# Refining a nanobody against 3-isopropylmalate dehydratase

The target is 3-isopropylmalate dehydratase from Mucilaginibacter.

Target sequence: MEIMDLYGKKIKIIDLQLAILQADDFRHYQLNGSDKAEYNRQQQAYWEDIYIKLMLLEQQQDNHETEKLD

Starting nanobody, numbered sequentially along the chain: QVQLQESGGGTVQPGGSLKLSCSAAPEYFRRGILVGWFRQAPGQEREFVAGIRWTGGSTYYADSVKGRFTISRDNAMNAVYLQMNSVKAEDTAVYYCAAAPLPTDPNDPEQYFYWGQGTQVTVSS

Computed backbone of the complex, before any changes:
């Protein structure tokens, strides 16, 4: 199970639920200081993209599991 | 961009000790991050040495260094250390610090997102 990040890196997802929790944490993380504003924006954008991709994977898994049970 | 930086490399005699440090600019090590040390000798593939989860402090060691190397962290300095004791000639390599923000096998270098430039460790008489 893999996703691709904003820069073309393939990321293997070993534990989807834990990965979602960690991406959710990282997308809200901020360093203090006005000199960190650009860094915070770039990190937030990166982790938001990862989070969305992981949530889409989770939705596809849930739909696939439902179809199997039917 | 997160930049990892290693320091503390150098020349050490067999049986001696050396302490490597790793930090991030800007500060990066926090809950959920796995920090690892890898090494690469000339003509060899990059090899896992040791790893530490920032929270909980779980540690991982390659069999070749177990009992001789100790990985640790310092919350106040936001840094990770590799204490190398009883060093051997086969420990000669460039040592890399790396960080993995998502769950991964500690041994898999392709799952680490950020890498330092490396610091040379040379074990010689």
């Amino acid at each position: 199970m893999e996703i691709m990040d904003l820069y073309g890196k393939k990321i293997k997802i070993i534990d989807l639920q834990l990965a979602i929790l960690q991406a959710d944490d990282f997308r809200h993380y901020q360093l203090n200081g006005s000199d960190k504003a650009e860094y915070n924006r770039q990190q937030q954008a990166y982790w938001e993209d990862i989070y969305i991709k992981l949530m889409l994977l989770e939705q596809q898994q849930d739909n696939h599991e439902t179809e199997k049970l039917d | 961009q997160v930049q990892l930086q290693e320091s503390g490399g150098g020349t050490v005699q067999p049986g001696g000790s050396l302490k490597l440090s790793c930090s991030a600019a800007p500060e990066y090590f926090r809950r959920g991050i796995l920090v690892g040390w890898f090494r690469q000798a000339p003509g060899q593939e990059r090899e896992f040495v040791a790893g530490i989860r920032w929270t909980g402090g779980s540690t991982y060691y390659a069999d070749s260094v177990k009992g001789r190397f100790t990985i640790s962290r310092d919350n106040a300095m936001n840094a990770v250390y590799l204490q190398m004791n009883s060093v051997k000639a086969e420990d000669t390599a460039v040592y890399y610090c790396a960080a993995a923000p998502l769950p991964t096998d500690p041994n898999d270098p392709e799952q680490y997102f950020y890498w330092g430039q490396g610091t040379q460790v040379t074990v010689s008489s």

All structures and effects described here come from computation, and none has been measured in an experiment.

## Round 1: Arg31Leu and Leu102Ile

Engineered into the starting design, Arg31Leu and Leu102Ile greatly loosen predicted binding. Originally, Arg31 in CDR1 grazes target Asp25 and Phe26, while Leu102 in CDR3 rests against target Ala19 and Trp47. The variant cannot be placed reliably on the target, so contacts do not explain the loss. The starting design remains the incumbent, the best design so far.

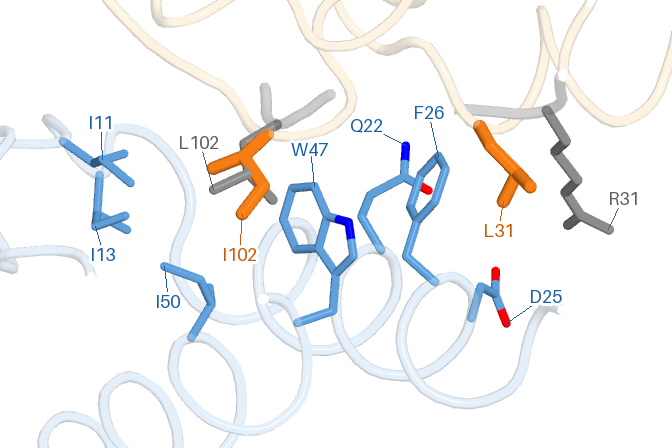
Arg31Leu and Leu102Ile near target Asp25, Phe26 and Trp47, with old side chains in gray, new ones in orange and target residues in blue. Dashes in these pictures mark polar contacts in a single prediction; the text goes by what most predictions agree on, which may be fewer bonds.

## Round 2: Leu102Ile

Evaluated alone, Leu102Ile hurts predicted binding. Isoleucine keeps the contact with target Trp47 but trades target Ala19 for Ile11. It is as hydrophobic as leucine but branches closer to the backbone, which may seat the loop less well in this sequence context. The incumbent stays.

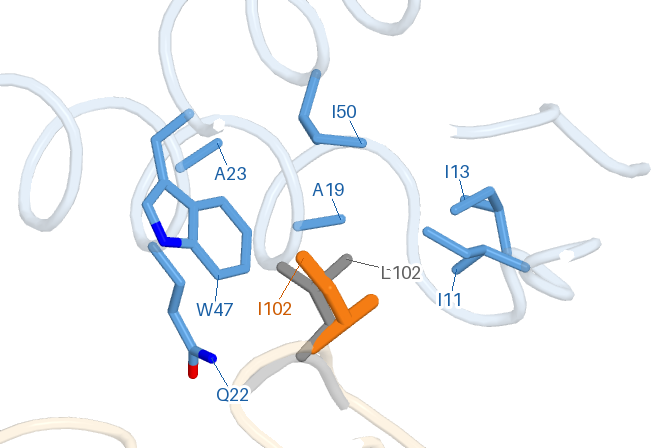
Leu102Ile among target Ile11, Ala19 and Trp47.

## Round 3: Pro101Leu

Next comes Pro101Leu, and predicted affinity worsens sharply. Pro101 in CDR3 lies against target Phe26 and Trp47 while its backbone hydrogen-bonds to target Gln22. With leucine, no dependable complex emerges. Proline probably helps by stiffening the loop and offering a compact surface to the aromatic rings, and it is retained.

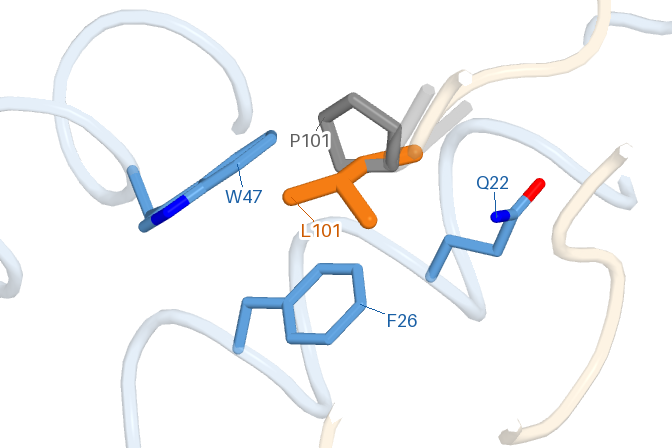
Pro101Leu beside target Gln22, Phe26 and Trp47.

## Round 4: Leu102Val and Phe113Gln

Taken together, Leu102Val and Phe113Gln appear to disfavor binding in the model. Val102 still meets target Ala19 and Trp47. Further along CDR3, Gln113 keeps target Tyr46 and Trp47 but loses the phenylalanine's contacts with target Lys9 and Ile11. The ring may be needed to span this strand and helix, although CDR1 contacts also shift and neither replacement is isolated. Both are dropped.

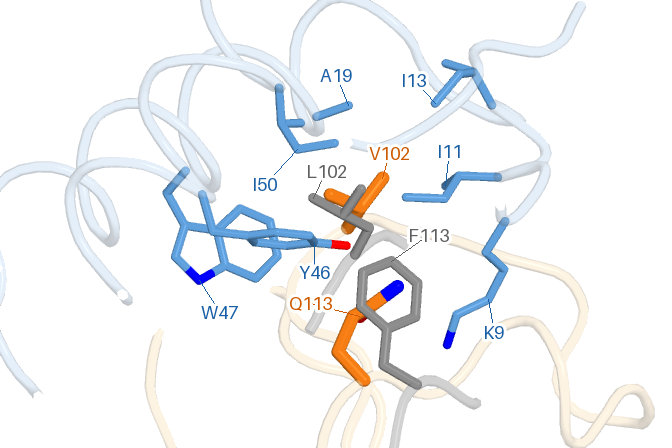
Leu102Val and Phe113Gln with target Lys9, Ile11, Ala19, Tyr46 and Trp47.

## Round 5: Tyr28Phe and Arg31Leu

Built into the incumbent's CDR1, Tyr28Phe and Arg31Leu tighten predicted binding. Tyr28 only skims target Tyr39, Gln43 and Trp47, whereas Phe28 settles against target Phe26 and Tyr29, an aromatic patch that plausibly suits a nonpolar ring. Leu31 rests on target Asp25, which the arginine only grazed.

Nearby, binder Arg30 gains a salt bridge to target Asp25 and binder Pro26 a backbone hydrogen bond to target Tyr29, while some packing on target Tyr39 disappears. The credit cannot be divided, and both replacements enter the incumbent.

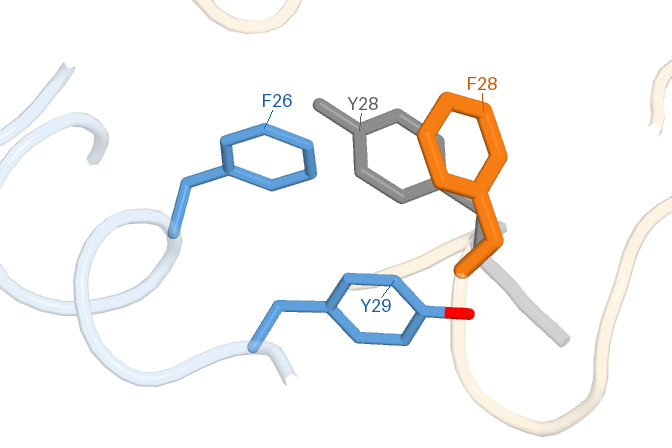
Tyr28Phe beside target Phe26 and Tyr29, with the earlier binder superimposed on the new pose.

## Round 6: Gly32Tyr, Pro101Arg and Pro103Met

Evaluated as a set, Gly32Tyr, Pro101Arg and Pro103Met badly hurt predicted binding. In the incumbent, the backbones of Gly32 and Pro101 hydrogen-bond to target Gln22, and Pro103 sits on target Leu18, Ala19 and Gln22. The variant finds no convincing placement, perhaps because the larger side chains crowd this helix. The set is discarded.

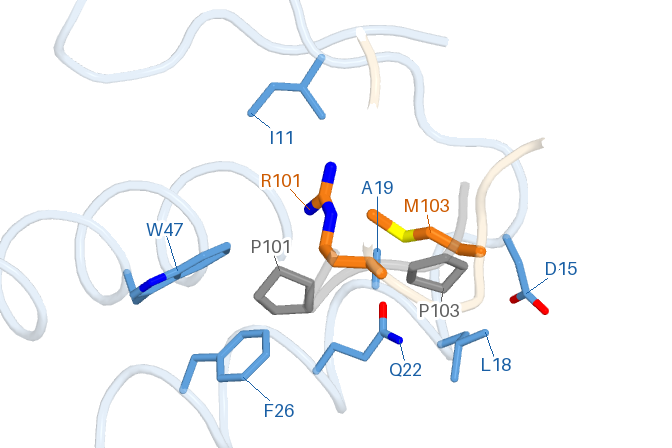
Pro101Arg and Pro103Met near target Leu18, Ala19, Gln22 and Phe26.

## Round 7: Thr104Val

With Thr104Val, predicted affinity improves. Thr104 in CDR3 lightly touches target Ile14, and valine likewise only brushes target Ile11, Lys12 and Ile14. Its neighbor Pro103, however, gains a backbone-to-backbone hydrogen bond with target Ile14 and exchanges packing on target Gln22 for Asp15. A methyl in place of a hydroxyl may let the loop settle beside the nonpolar isoleucines. Val104 joins the incumbent.

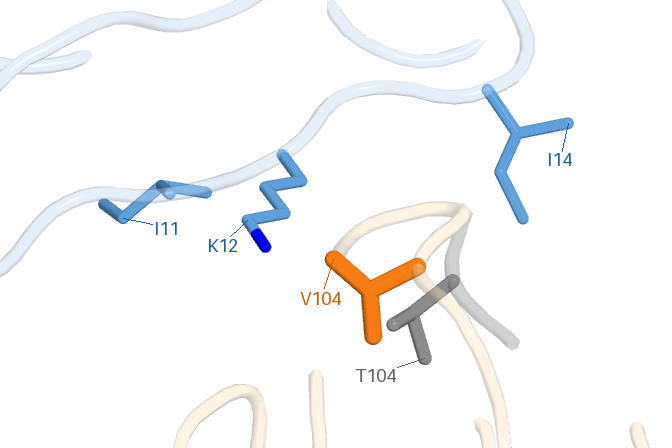
Thr104Val beside target Ile11, Lys12 and Ile14.

## Round 8: Phe28Arg and Pro101Gly

As a pair, Phe28Arg and Pro101Gly appear to strongly disfavor modelled binding. Both original residues press on target Phe26, with Phe28 also reaching target Tyr29 and Pro101 target Trp47. The variant has no trustworthy bound arrangement. Losing the aromatic ring, making CDR3 more flexible, or both could be responsible. The incumbent stands.

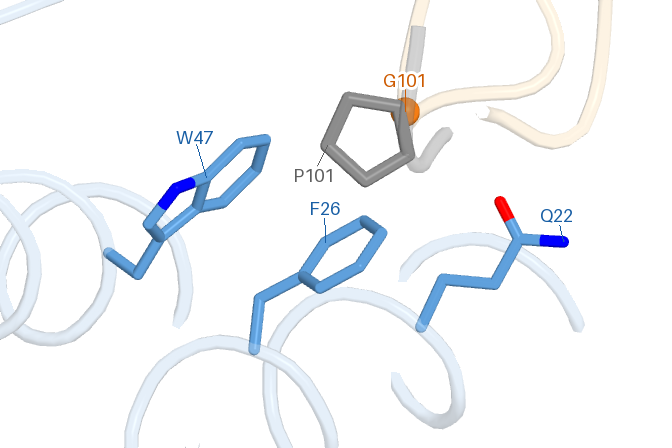
Pro101Gly with target Gln22, Phe26 and Trp47.

## Round 9: Phe28Ile and Tyr114Ile

Introduced into the incumbent, Phe28Ile and Tyr114Ile greatly loosen predicted binding. Tyr114 in CDR3 lies against target Phe26 and Gln43 and hydrogen-bonds to target Gln43 and Trp47, while Phe28 covers target Phe26 and Tyr29. Neither isoleucine holds a lasting contact, suggesting that hydrophobicity cannot substitute for a ring's reach or a hydroxyl's bonding. Neither is kept.

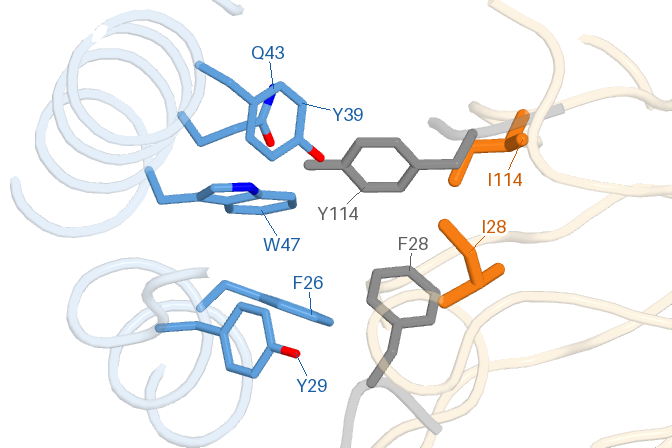
Phe28Ile and Tyr114Ile near target Phe26, Tyr29, Gln43 and Trp47.

## Round 10: Leu102Asp and Pro103Phe

On evaluation, Leu102Asp with Pro103Phe severely hurts predicted binding. Leu102 occupies a nonpolar patch formed by target Ala19, Ala23 and Trp47, and Pro103 meets target Ile14, Asp15, Leu18 and Ala19. The variant yields no reliable complex. Burying a carboxylate in that patch is probably costly, though the phenylalanine may contribute. The incumbent is unchanged.

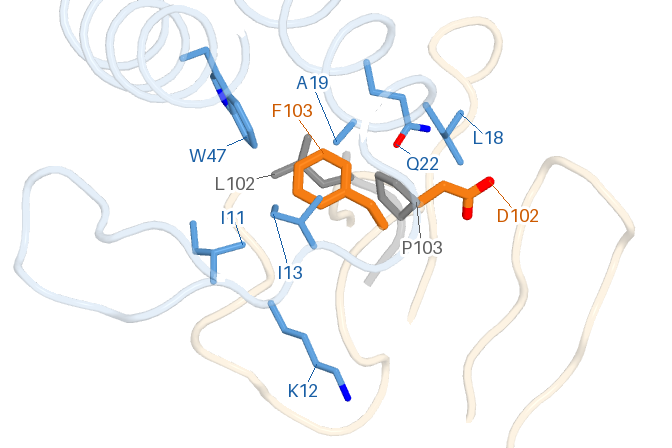
Leu102Asp and Pro103Phe among target Leu18, Ala19, Gln22 and Trp47.

## Round 11: Ile33Leu, Pro103Lys and Tyr114Phe

This round brings Ile33Leu, Pro103Lys and Tyr114Phe, and predicted affinity falls steeply. Ile33 in CDR1 touches target Phe26, Pro103 adjoins target Leu18 and Ala19, and Tyr114 hydrogen-bonds to target Gln43 and Trp47. Because the variant's placement is uncertain, the new charge at 103 and the missing hydroxyl at 114 are only possible causes. None carries forward.

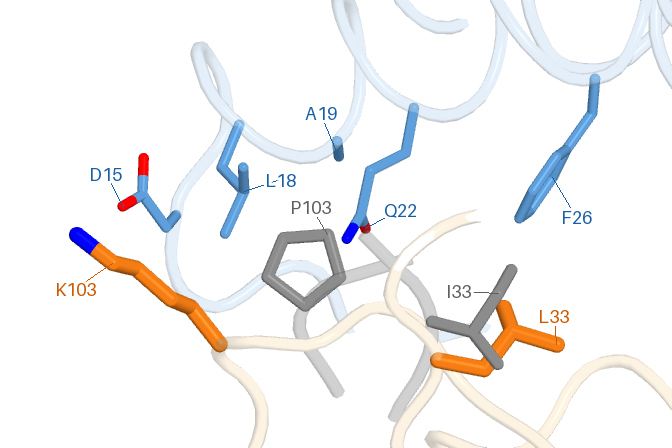
Ile33Leu and Pro103Lys near target Leu18, Ala19, Gln22 and Phe26.

## Round 12: Pro101Phe

Taken on its own, Pro101Phe appears to strongly disfavor binding in the model. Phenylalanine meets target Phe26 and Trp47, as proline does. Elsewhere, however, binder Pro26 loses its hydrogen bond to target Tyr29, binder Leu102 leaves target Ala23, and binder Val2 leaves target Tyr39. The larger ring seems to keep its local partners while displacing other parts of the nanobody. Proline stays.

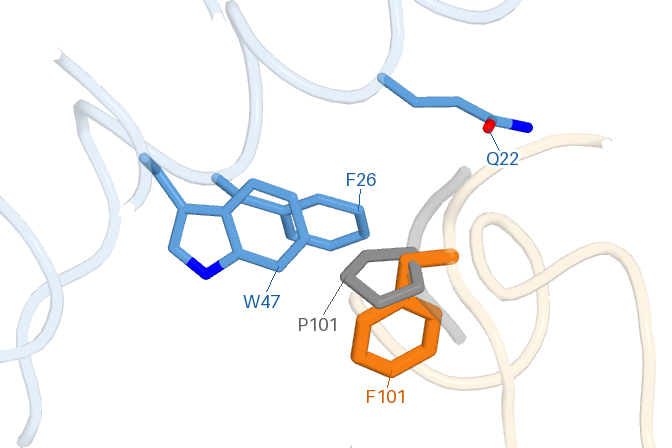
Pro101Phe beside target Gln22, Phe26 and Trp47.

## Round 13: Thr55Ile, Ala100Ser and Leu102Ile

Engineered into the incumbent, Thr55Ile, Ala100Ser and Leu102Ile tighten predicted binding. Positions 55 in CDR2 and 100 in CDR3 have no persistent target contact before or after. Ile102 keeps target Ala19, Ala23 and Trp47 and adds Gln22, while binder Pro103 swaps its hydrogen bond with target Ile14 for packing.

Leu102Ile was unfavorable in round 2, so either its new surroundings suit it better or its companions supply the gain. All three replacements enter the incumbent.

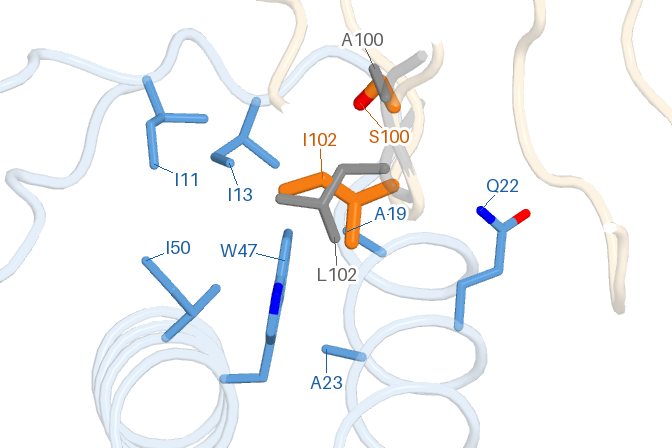
Ala100Ser and Leu102Ile with target Ala19, Gln22, Ala23 and Trp47.

## Round 14: Phe28Tyr, Ile33Lys and Pro103Phe

Evaluated together, Phe28Tyr, Ile33Lys and Pro103Phe greatly hurt predicted binding. Residue 28 leaves target Phe26 and Tyr29 for target Leu31 and the backbone of Asn32. Lys33 reaches target Gln22, where isoleucine had no stable contact. Phe103 gives up target Leu18 and Ala19 and makes a backbone hydrogen bond to Gln22, while binder Gly32 and Pro101 lose theirs. The new contacts apparently do not repay those lost, and the incumbent holds.

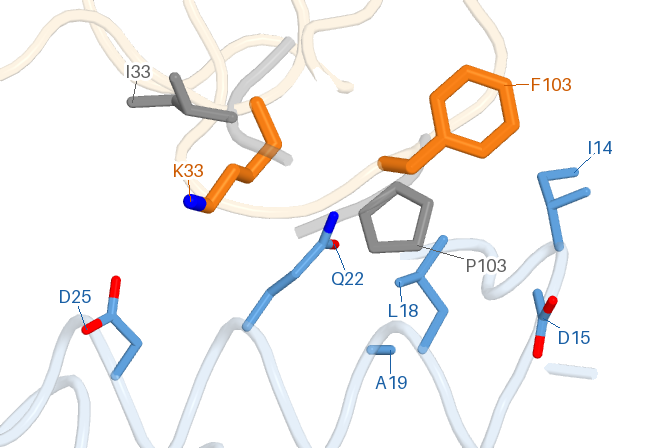
Ile33Lys and Pro103Phe near target Ile14, Leu18, Ala19 and Gln22.

## Round 15: Glu27Ile, Pro103Tyr and Val104Ile

With Glu27Ile, Pro103Tyr and Val104Ile, predicted affinity worsens. Positions 27 and 104 remain in glancing contact, near target Tyr29 and Ile14 respectively. Tyr103 keeps target Ile14 and Leu18 but loses Ala19, and its backbone bonds to target Gln22 as binder Pro101 lets go. This resembles round 14 and suggests that a large residue at 103 shifts the loop. The set is dropped.

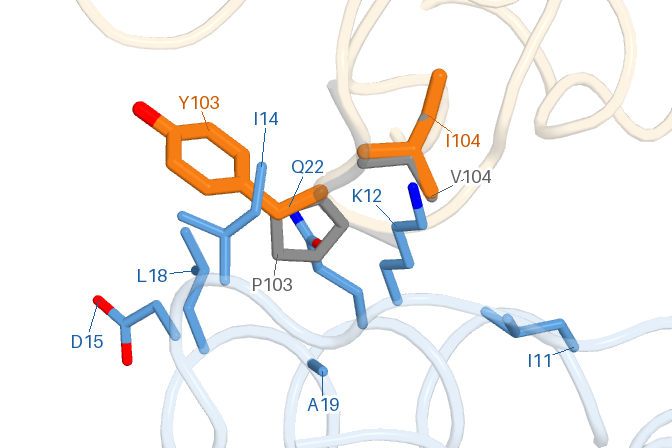
Pro103Tyr and Val104Ile with target Lys12, Ile14, Leu18 and Gln22.

## Round 16: Ser58Arg and Tyr112Phe

Taken together, Ser58Arg and Tyr112Phe appear roughly neutral for predicted binding. Position 58 in CDR2 does not steadily engage the target with either residue. Position 112 in CDR3 hydrogen-bonds to target Lys9 through its backbone in both versions, which probably explains why the hydroxyl is dispensable. With no clear gain, the incumbent stays.

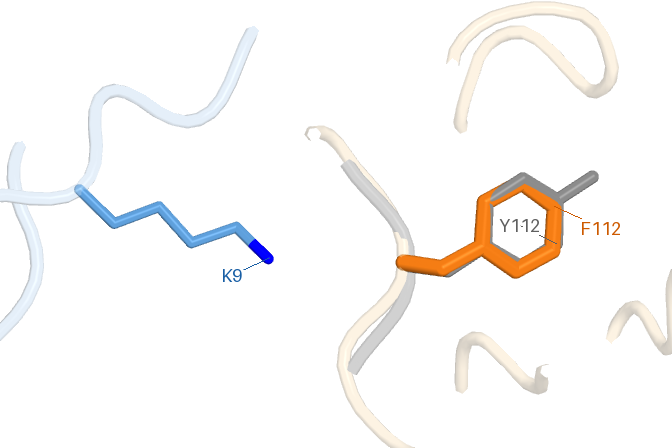
Tyr112Phe beside target Lys9.

## Round 17: Ile102Thr

Placed in the incumbent, Ile102Thr sharply loosens predicted binding. Isoleucine nestles among target Ala19, Gln22, Ala23 and Trp47, whereas the threonine variant cannot be positioned with confidence. Both residues branch close to the backbone, so threonine's smaller size and polar hydroxyl are the likely problems. Isoleucine is retained.

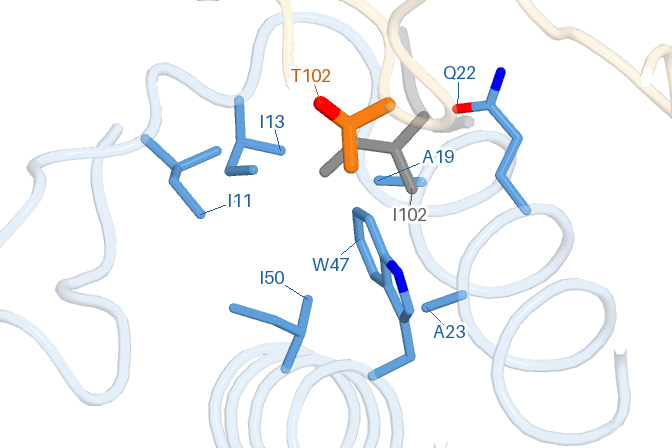
Ile102Thr among target Ala19, Gln22, Ala23 and Trp47.

## Round 18: Leu31Asn and Pro101Thr

Evaluated as a pair, Leu31Asn and Pro101Thr badly hurt predicted binding. Binder Leu31 skims target Gln22 and Asp25, and asparagine loses even that. Thr101 still meets target Phe26 and Trp47 but lacks the backbone bond to Gln22. Binder Ile102 also parts from target Trp47, and Phe113 from target Lys9, consistent with proline organizing the loop. Neither replacement is adopted.

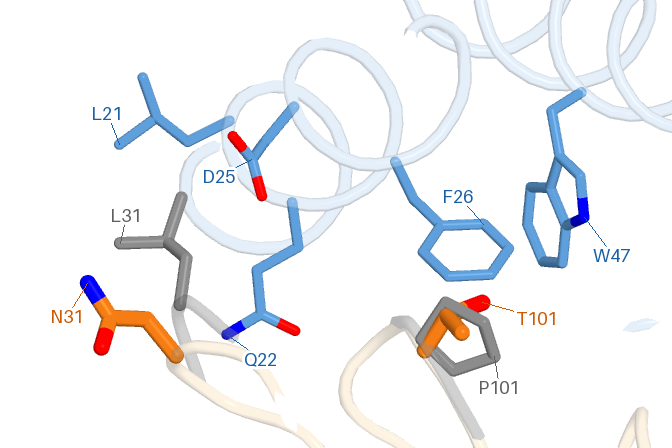
Leu31Asn and Pro101Thr near target Gln22, Asp25, Phe26 and Trp47.

## The resulting design

The best design overall is the incumbent from round 13, carrying Tyr28Phe, Arg31Leu, Thr55Ile, Ala100Ser, Leu102Ile and Thr104Val. Its predicted binding is far better than the starting nanobody's, and its interface is modelled with confidence.

Final sequence: QVQLQESGGGTVQPGGSLKLSCSAAPEFFRLGILVGWFRQAPGQEREFVAGIRWIGGSTYYADSVKGRFTISRDNAMNAVYLQMNSVKAEDTAVYYCAASPIPVDPNDPEQYFYWGQGTQVTVSS

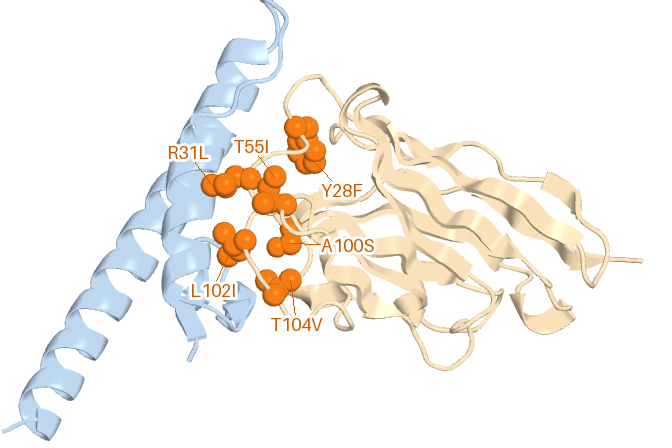
The whole final complex, with the target in pale blue, the binder in pale orange and side chains that differ from the start as orange spheres.

## What this target wants from a binder

The predictions favor a compact, nonpolar CDR3 segment. Pro101 lies on target Phe26 and Trp47, Ile102 on target Ala19, Gln22, Ala23 and Trp47, and Pro103 on target Ile14, Leu18 and Ala19. Leucine also serves at 102, depending on context, and valine is preferred over threonine at 104.

Around this segment, they favor aromatic side chains: Phe28 against target Phe26 and Tyr29, Phe113 across target Lys9, Ile11, Tyr46 and Trp47, and Tyr114 hydrogen-bonding to target Gln43 and Trp47. These preferences rest on combined replacements and are less certain. Binder backbone hydrogen bonds to target Lys9, Gln22 and Tyr29 also support the interface, so loop shape probably matters alongside side-chain chemistry.

The predictions argue most clearly against replacing Pro101 or putting a polar residue at 102. More tentatively, they disfavor large side chains at 103 and the loss of the rings at 28, 113 and 114.